# Nanobody design against an archaeal ArnR1-like protein

The target is an ArnR1-like winged helix-turn-helix domain-containing protein from Archaea.

Target sequence: MQQRDRIYLVKDVLTRLVEQGELNQSTLVLYCRLNLTKHKEILDEMERNDFITKDESFNGKKLIITYNITENGIKFYKEILEPYEKFFPRKKIQE

Starting nanobody (both chains are numbered sequentially): EVQLQASGGGLVQAGGSLRLSCAASGRISSILVVAWFRQAPGKEREFVTAIIWSTGSTSYTDSVKGRFTISRDNAKNTVYLEMNSLKPEDTAVYYCATLLDTGVDNDNWEKYFQYWGQGTQVTVSS

Computed backbone of the complex, before any changes:
């Protein structure tokens, strides 16, 4: 499986959260083409750096996992990642 | 890999109490949820209660709400189930199980428990 460069993976996650606001984990995984076994550590690092937040809770018997972007995540997206990809566009994104 | 050791079962009179323990070892940093299930003779295994490892948020099946309390001791990597006001219908083998933080979501999370402890028998006499 072709591995996406880390900077573009991070941008894809932040892009979806900027566009959609809060997303459940299943939707984030689908939209960003994540493999959580492989990419959990990047999500954990983004949380540790306060780019995103993760909320885990029960709604009755349902486990709800959601993600949001933080103010620091928005700044990183707009001031670093958007200019970076504008100047260095990725060639293509596969899975 | 996570290993789970369930203990604390036994025989009690109706109205009595027991405390079950589920000790976790191995790759415990990946644990998202620890849950208790039970299976009575001739019945399917059923969900009892769960706790989210990181937040302490809990869920209970209706039949045990107000009588059972799940808790976690971070220092011992152990989850407890305090069972009070026990009834004969609580008689079952109780299992603890873990759900790892590997991509499960909302509606089907019960199907993704990967690691199961050996059961511990709870018998409540009338």
């Amino acid at each position: 499986m072709q591995q996406r460069d880390r900077i573009y993976l991070v941008k894809d996650v932040l892009t979806r959260l900027v566009e959609q606001g809060e997303l459940n984990q299943s939707t984030l995984v689908l939209y960003c083409r994540l493999n959580l076994t492989k990419h959990k550590e990047i999500l954990d690092e983004m949380e540790r750096n306060d780019f995103i937040t993760k909320d885990e809770s029960f709604n009755g018997k349902k486990l709800i996992i959601t993600y949001n972007i933080t103010e620091n995540g928005i700044k990183f997206y707009k001031e670093i990642l958007e200019p970076y990809e504008k100047f260095f566009p990725r060639k293509k994104i596969q899975e | 890999e996570v290993q789970l050791q369930a203990s604390g079962g036994g025989l009690v009179q109706a109205g009595g109490s027991l405390r079950l323990s589920c000790a976790a070892s191995g790759r415990i940093s990946s644990i998202l949820v620890v849950a208790w299930f039970r299976q009575a003779p001739g019945k399917e295994r059923e969900f009892v209660t769960a706790i989210i490892w990181s937040t302490g948020s809990t869920s209970y099946t209706d039949s045990v709400k107000g009588r059972f309390t799940i808790s976690r001791d971070n220092a011992k990597n152990t989850v407890y189930l305090e069972m009070n006001s026990l009834k004969p219908e609580d008689t079952a083998v109780y299992y603890c199980a873990t759900l790892l933080d590997t991509g499960v979501d909302n509606d089907n999370w019960e199907k993704y428990f990967q690691y199961w402890g050996q059961g511990t028998q709870v018998t409540v006499s009338s």

All structures and binding outcomes here are computed predictions, and none has been measured.

## CDR2 and CDR3 along the target's strands and helices

Step 1 tries S59Q in CDR2. Put simply, the mutation is predicted to make the binder stick less tightly. The original Ser59 lies against target Phe58 and hydrogen-bonds to the backbone of target Gly60. With Gln59, no reliable pose emerges. Glutamine may be too long for that close approach to the backbone, and serine stays.

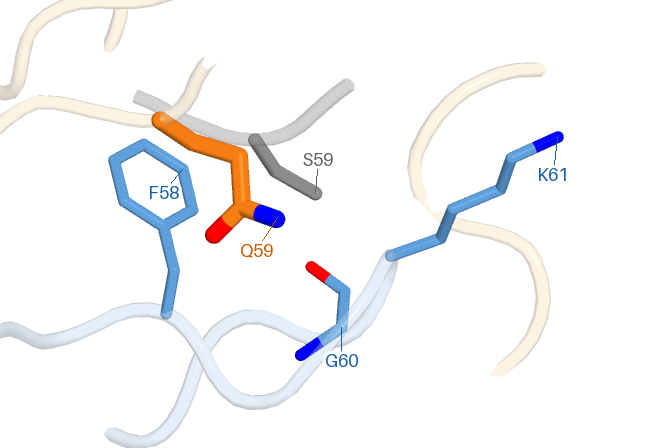
S59Q beside target Phe58, Gly60 and Lys61, with the old side chain in gray, the new one in orange and target residues in blue. Each close-up shows one of several predicted models, with close polar atoms joined by dashes; the text goes by what most predictions agree on, which may be fewer bonds.

Step 2 combines I51A in CDR2 with D101P and T102L in CDR3. This variant is predicted to bind worse and is set aside. Beforehand, binder Asp101 forms salt bridges with target Lys40 and Lys54, while Ile51 and Thr102 only graze target Phe58 and Leu36, respectively. The variant cannot be placed confidently. Proline removes a charge and restricts the loop, which could be costly, but the three effects cannot be separated.

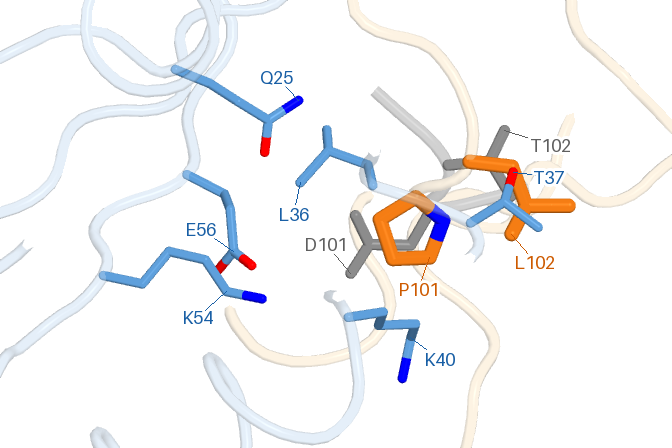
D101P and T102L with target Gln25, Leu36, Thr37, Lys40, Lys54 and Glu56.

In step 3, the binder is altered by S59T. Its predicted grip tightens, and this becomes the best design so far. Like serine, Thr59 touches target Phe58 and hydrogen-bonds to the Gly60 backbone. The contacts do not explain the gain, though the added methyl group may steady the hydroxyl while preserving its short reach.

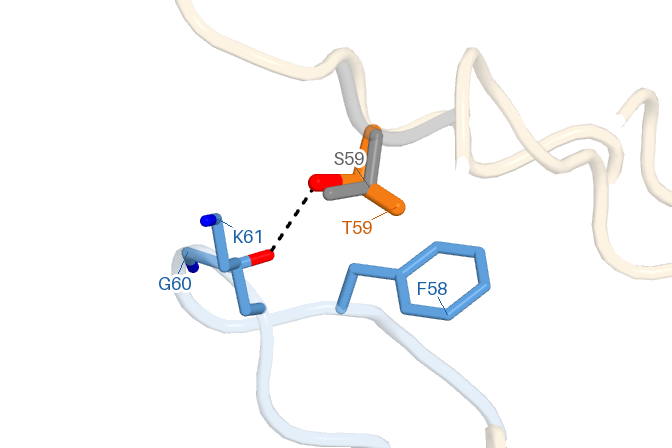
S59T with target Phe58, Gly60 and Lys61.

Step 4 tests I52V in CDR2: no predicted gain or loss, so isoleucine stays. Binder Ile52 rests on target Glu56, Ser57, Phe58 and Leu63. Valine, one carbon shorter, retains only Glu56 and Phe58. A smaller branched hydrophobic side chain apparently covers enough of this strand surface.

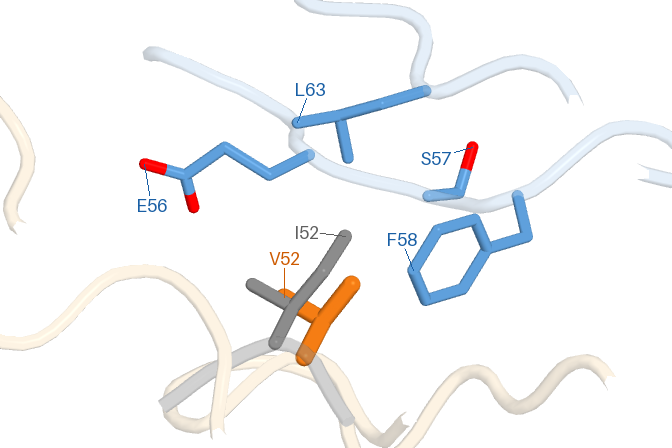
I52V with target Glu56, Ser57, Phe58 and Leu63.

Step 5 introduces G103Y in CDR3. It is predicted to enhance affinity and is carried forward. Where Gly103 only brushes target Leu36, Tyr103 packs against target Leu63 and hydrogen-bonds through its backbone to target Gln25. Neighboring binder Val104 gains contact with target Ser26 and Leu36. Binder Asp101 loses its salt bridge to target Lys54 but also escapes the like charge of target Glu56. Replacing flexible glycine seems to reseat the loop against the helices.

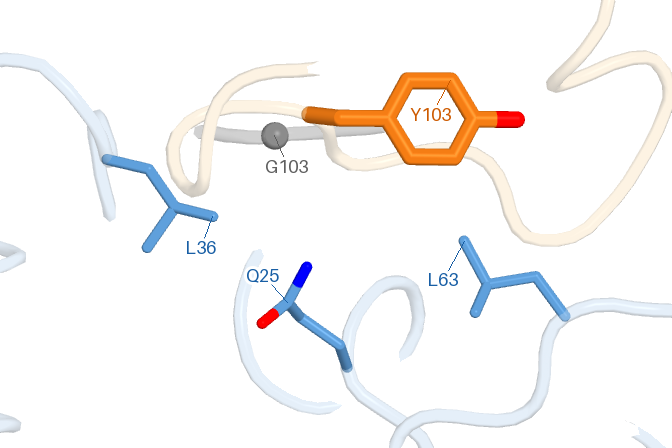
G103Y with target Gln25, Leu36 and Leu63.

Step 6 swaps I52N into the best design so far. The change greatly impairs predicted binding and is dropped. Ile52's packing across the target's strands gives way to a complex with no dependable pose. Since valine is tolerated, the likely problem is burying a polar amide near target Phe58 and Leu63.

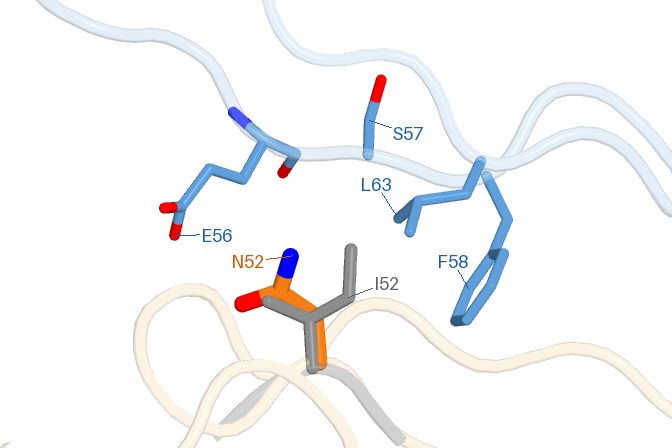
I52N, laid onto the earlier design's pose, with target Glu56, Ser57, Phe58 and Leu63.

Step 7 brings together I51L, T59N and D101W. These are expected to make the binder stick far less tightly, and none is kept. The model finds no convincing pose. Binder Ile51 has little contact to lose, but the other mutations replace Thr59, which bonds to target Gly60, and Asp101, which pairs with target Lys40. Tryptophan cannot form that salt bridge, although no single mutation can be blamed.

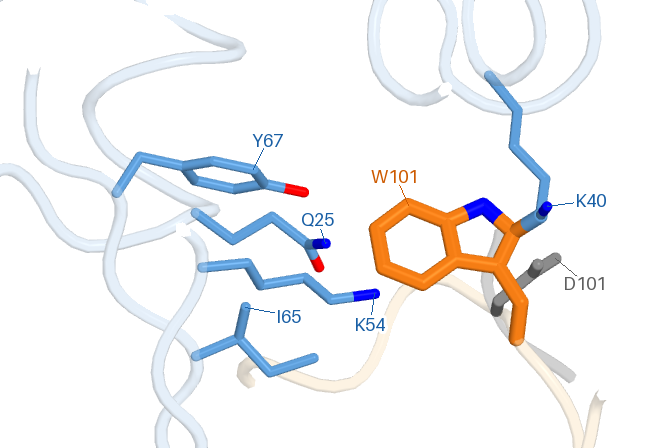
D101W with target Gln25, Lys40, Lys54, Ile65 and Tyr67.

## The base of CDR3

Step 8 makes L99A. The variant is predicted to bind much worse, so leucine remains. Binder Leu99 only skims target Leu63, and alanine makes no lasting contact. Yet all three loops lose packing: binder Val33 with target Phe58, Thr55 with target Glu56, and Val104 with target Ser26. Leucine's bulk probably supports the shape of the binding surface from behind.

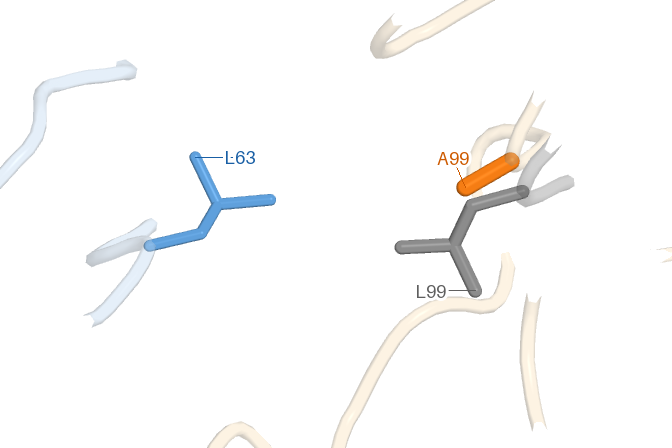
L99A with target Leu63.

In step 9, the binder receives T59S, L99S and D101W. Its predicted grip loosens sharply, and the set is discarded. No trustworthy pose is found. The mutations undo the gain from Thr59, shrink Leu99 again and remove Asp101's salt bridge to target Lys40. Each could contribute, and their shares are unknown.

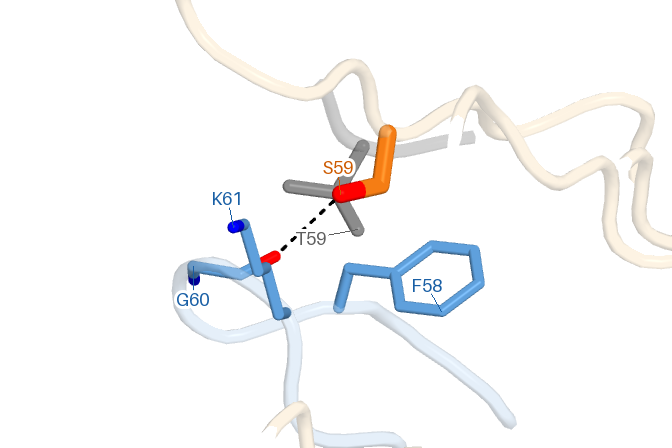
T59S with target Phe58, Gly60 and Lys61.

## Around target Gln25, Phe58 and Leu63

Step 10 combines I28T in CDR1 with Y103T and D105N in CDR3. The variant is a keeper, predicted to bind far better. Binder position 28 has no stable target contact before or after. Thr103 gives up tyrosine's contacts and only lightly touches target Gln25 and Leu36.

Binder Asp105 makes no persistent contact, whereas Asn105 packs against target Leu63 and Ile65. It also hydrogen-bonds to the Leu63 backbone and, through its own backbone, to target Gln25. Elsewhere, binder Ser57 gains contact with target Ser57. A neutral amide can donate hydrogen bonds and is easier to bury than a carboxylate, which makes Asn105 a plausible contributor. Even so, the gain belongs to the three mutations together.

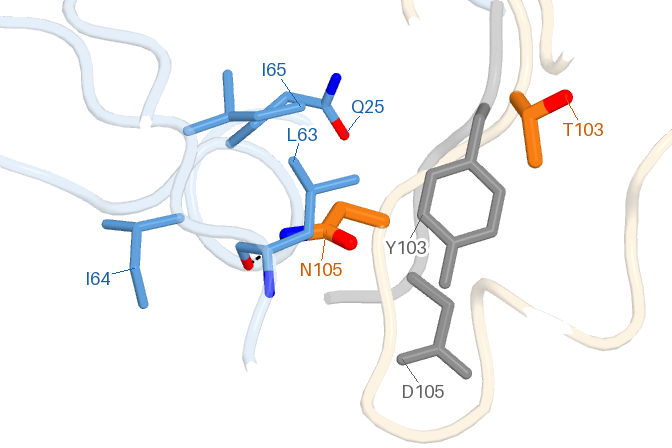
D105N and Y103T with target Gln25, Leu63, Ile64 and Ile65.

Step 11 tries I51V in CDR2. It is predicted to preserve affinity, and the best design so far stands. Both side chains make only glancing contact with target Phe58, so trimming one carbon probably matters little to the interface.

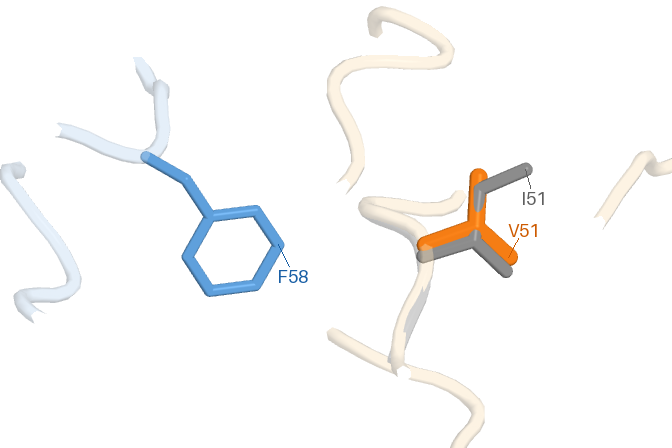
I51V with target Phe58.

Step 12 swaps in N105D, E110Q and Y112H, all in CDR3. Together they impair predicted binding and are not retained. Back as aspartate, binder residue 105 loses both hydrogen bonds and its packing on target Leu63 and Ile65, though binder Asn106 now touches Ile65. Binder positions 110 and 112 have no consistent target contact in either form. This points toward Asn105 without isolating it.

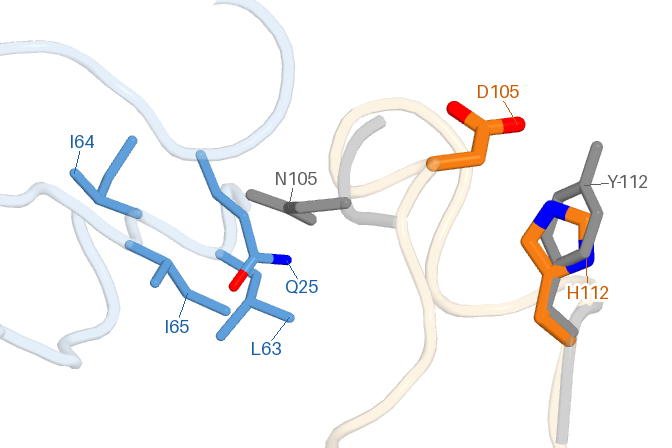
N105D and Y112H with target Gln25, Leu63, Ile64 and Ile65.

Step 13 makes L32I in CDR1. Put simply, the binder is predicted to stick far less tightly, so leucine stays. Binder Leu32 packs against target Glu56, whereas isoleucine only brushes Glu56, Leu63 and Ile65. Binder Thr55 also loses its packing and hydrogen bond with Glu56, and the two Ser57 residues separate. Branching nearer the backbone may disturb how CDR1 and CDR2 sit together on the strand.

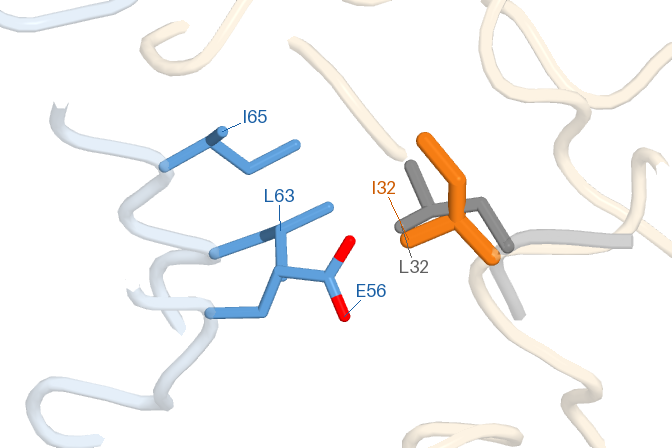
L32I with target Glu56, Leu63 and Ile65.

Step 14 tests A50V in CDR2. This variant is expected to bind much worse and is dropped. Val50 still touches target Phe58, as alanine does, and binder Leu32 gains contact with target Leu63. However, binder Val33 loses both Phe58 and Leu63, and the contact between the Ser57 residues disappears. The two extra methyl groups probably crowd Phe58 and keep neighboring residues from settling.

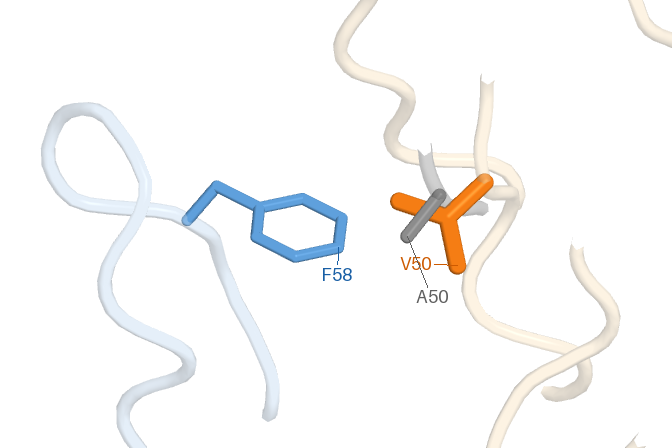
A50V with target Phe58.

## The CDR3 loop at positions 103 to 105

In step 15, the binder is altered by T103S. Its predicted grip loosens greatly, so threonine is retained. Thr103 only grazes target Gln25 and Leu36, and serine has no regular contact. The larger losses are next door: binder Val104 leaves target Ser26, and Asn105 loses both hydrogen bonds. Threonine's branch may hold this loop in shape. Tyrosine's earlier advantage over glycine also fits a need for some bulk here.

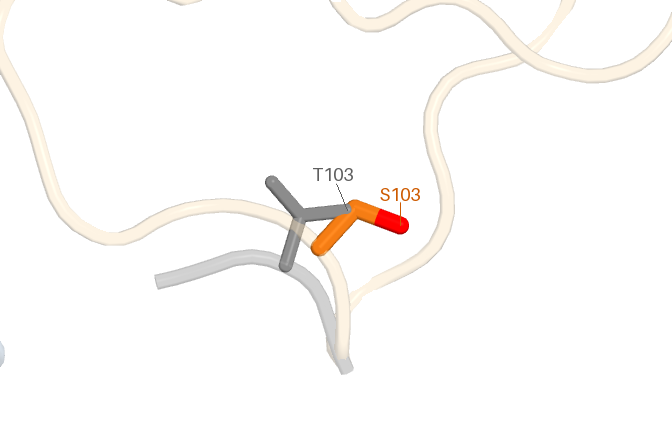
T103S, with no target residue close enough to be drawn.

Step 16 tries N105H: a drop, predicted to bind far worse. His105 still packs against target Leu63 and Ile65. However, the hydrogen bond to the Leu63 backbone disappears, and its own backbone bonds to target Ser26 instead of Gln25. Binder Thr55 and Ser57 also lose packing on the strand. Covering the hydrophobic patch seems insufficient without asparagine's size and hydrogen-bond geometry.

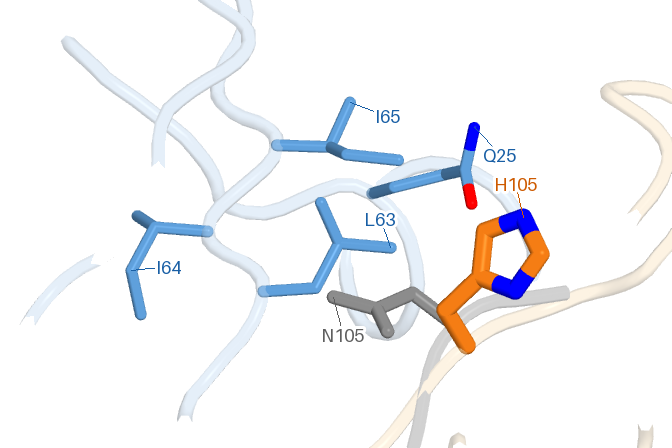
N105H with target Gln25, Leu63, Ile64 and Ile65.

## The complete interface

The best design overall comes from step 10 and differs from the start by I28T, S59T, G103T and D105N. It has a confidently modelled interface and is predicted to bind far better than the starting nanobody.

Final sequence: EVQLQASGGGLVQAGGSLRLSCAASGRTSSILVVAWFRQAPGKEREFVTAIIWSTGSTTYTDSVKGRFTISRDNAKNTVYLEMNSLKPEDTAVYYCATLLDTTVNNDNWEKYFQYWGQGTQVTVSS

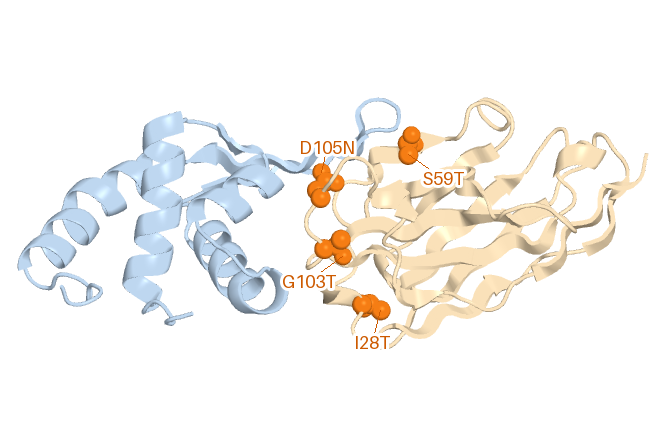
The final complex, with the target in pale blue, the binder in pale orange and side chains that differ from the start as orange spheres.

The predictions favor close hydrophobic packing around target Phe58 and Leu63, supplied by binder Val33, Ala50, Ile52 and Trp109. Position 50 does better small, and position 52 accepts isoleucine or valine. Along the strand and adjoining loop, they favor Leu32 against target Glu56 and Thr59 bonding to the Gly60 backbone. Binder Ser54, Thr55 and Ser57 add further hydrogen bonds.

In CDR3, the favored arrangement has Asn105 linking target Gln25 and Leu63, Val104 against the helices, and Leu99 and Thr103 as likely supports. Acidic Asp101 pairs with target Lys40, although it is only ever replaced alongside other mutations.

The predictions argue against asparagine at binder position 52, glutamine at 59, valine at 50, isoleucine at 32, and histidine or probably aspartate at 105. They also disfavor shrinking Leu99 or Thr103, even though those residues scarcely touch the target.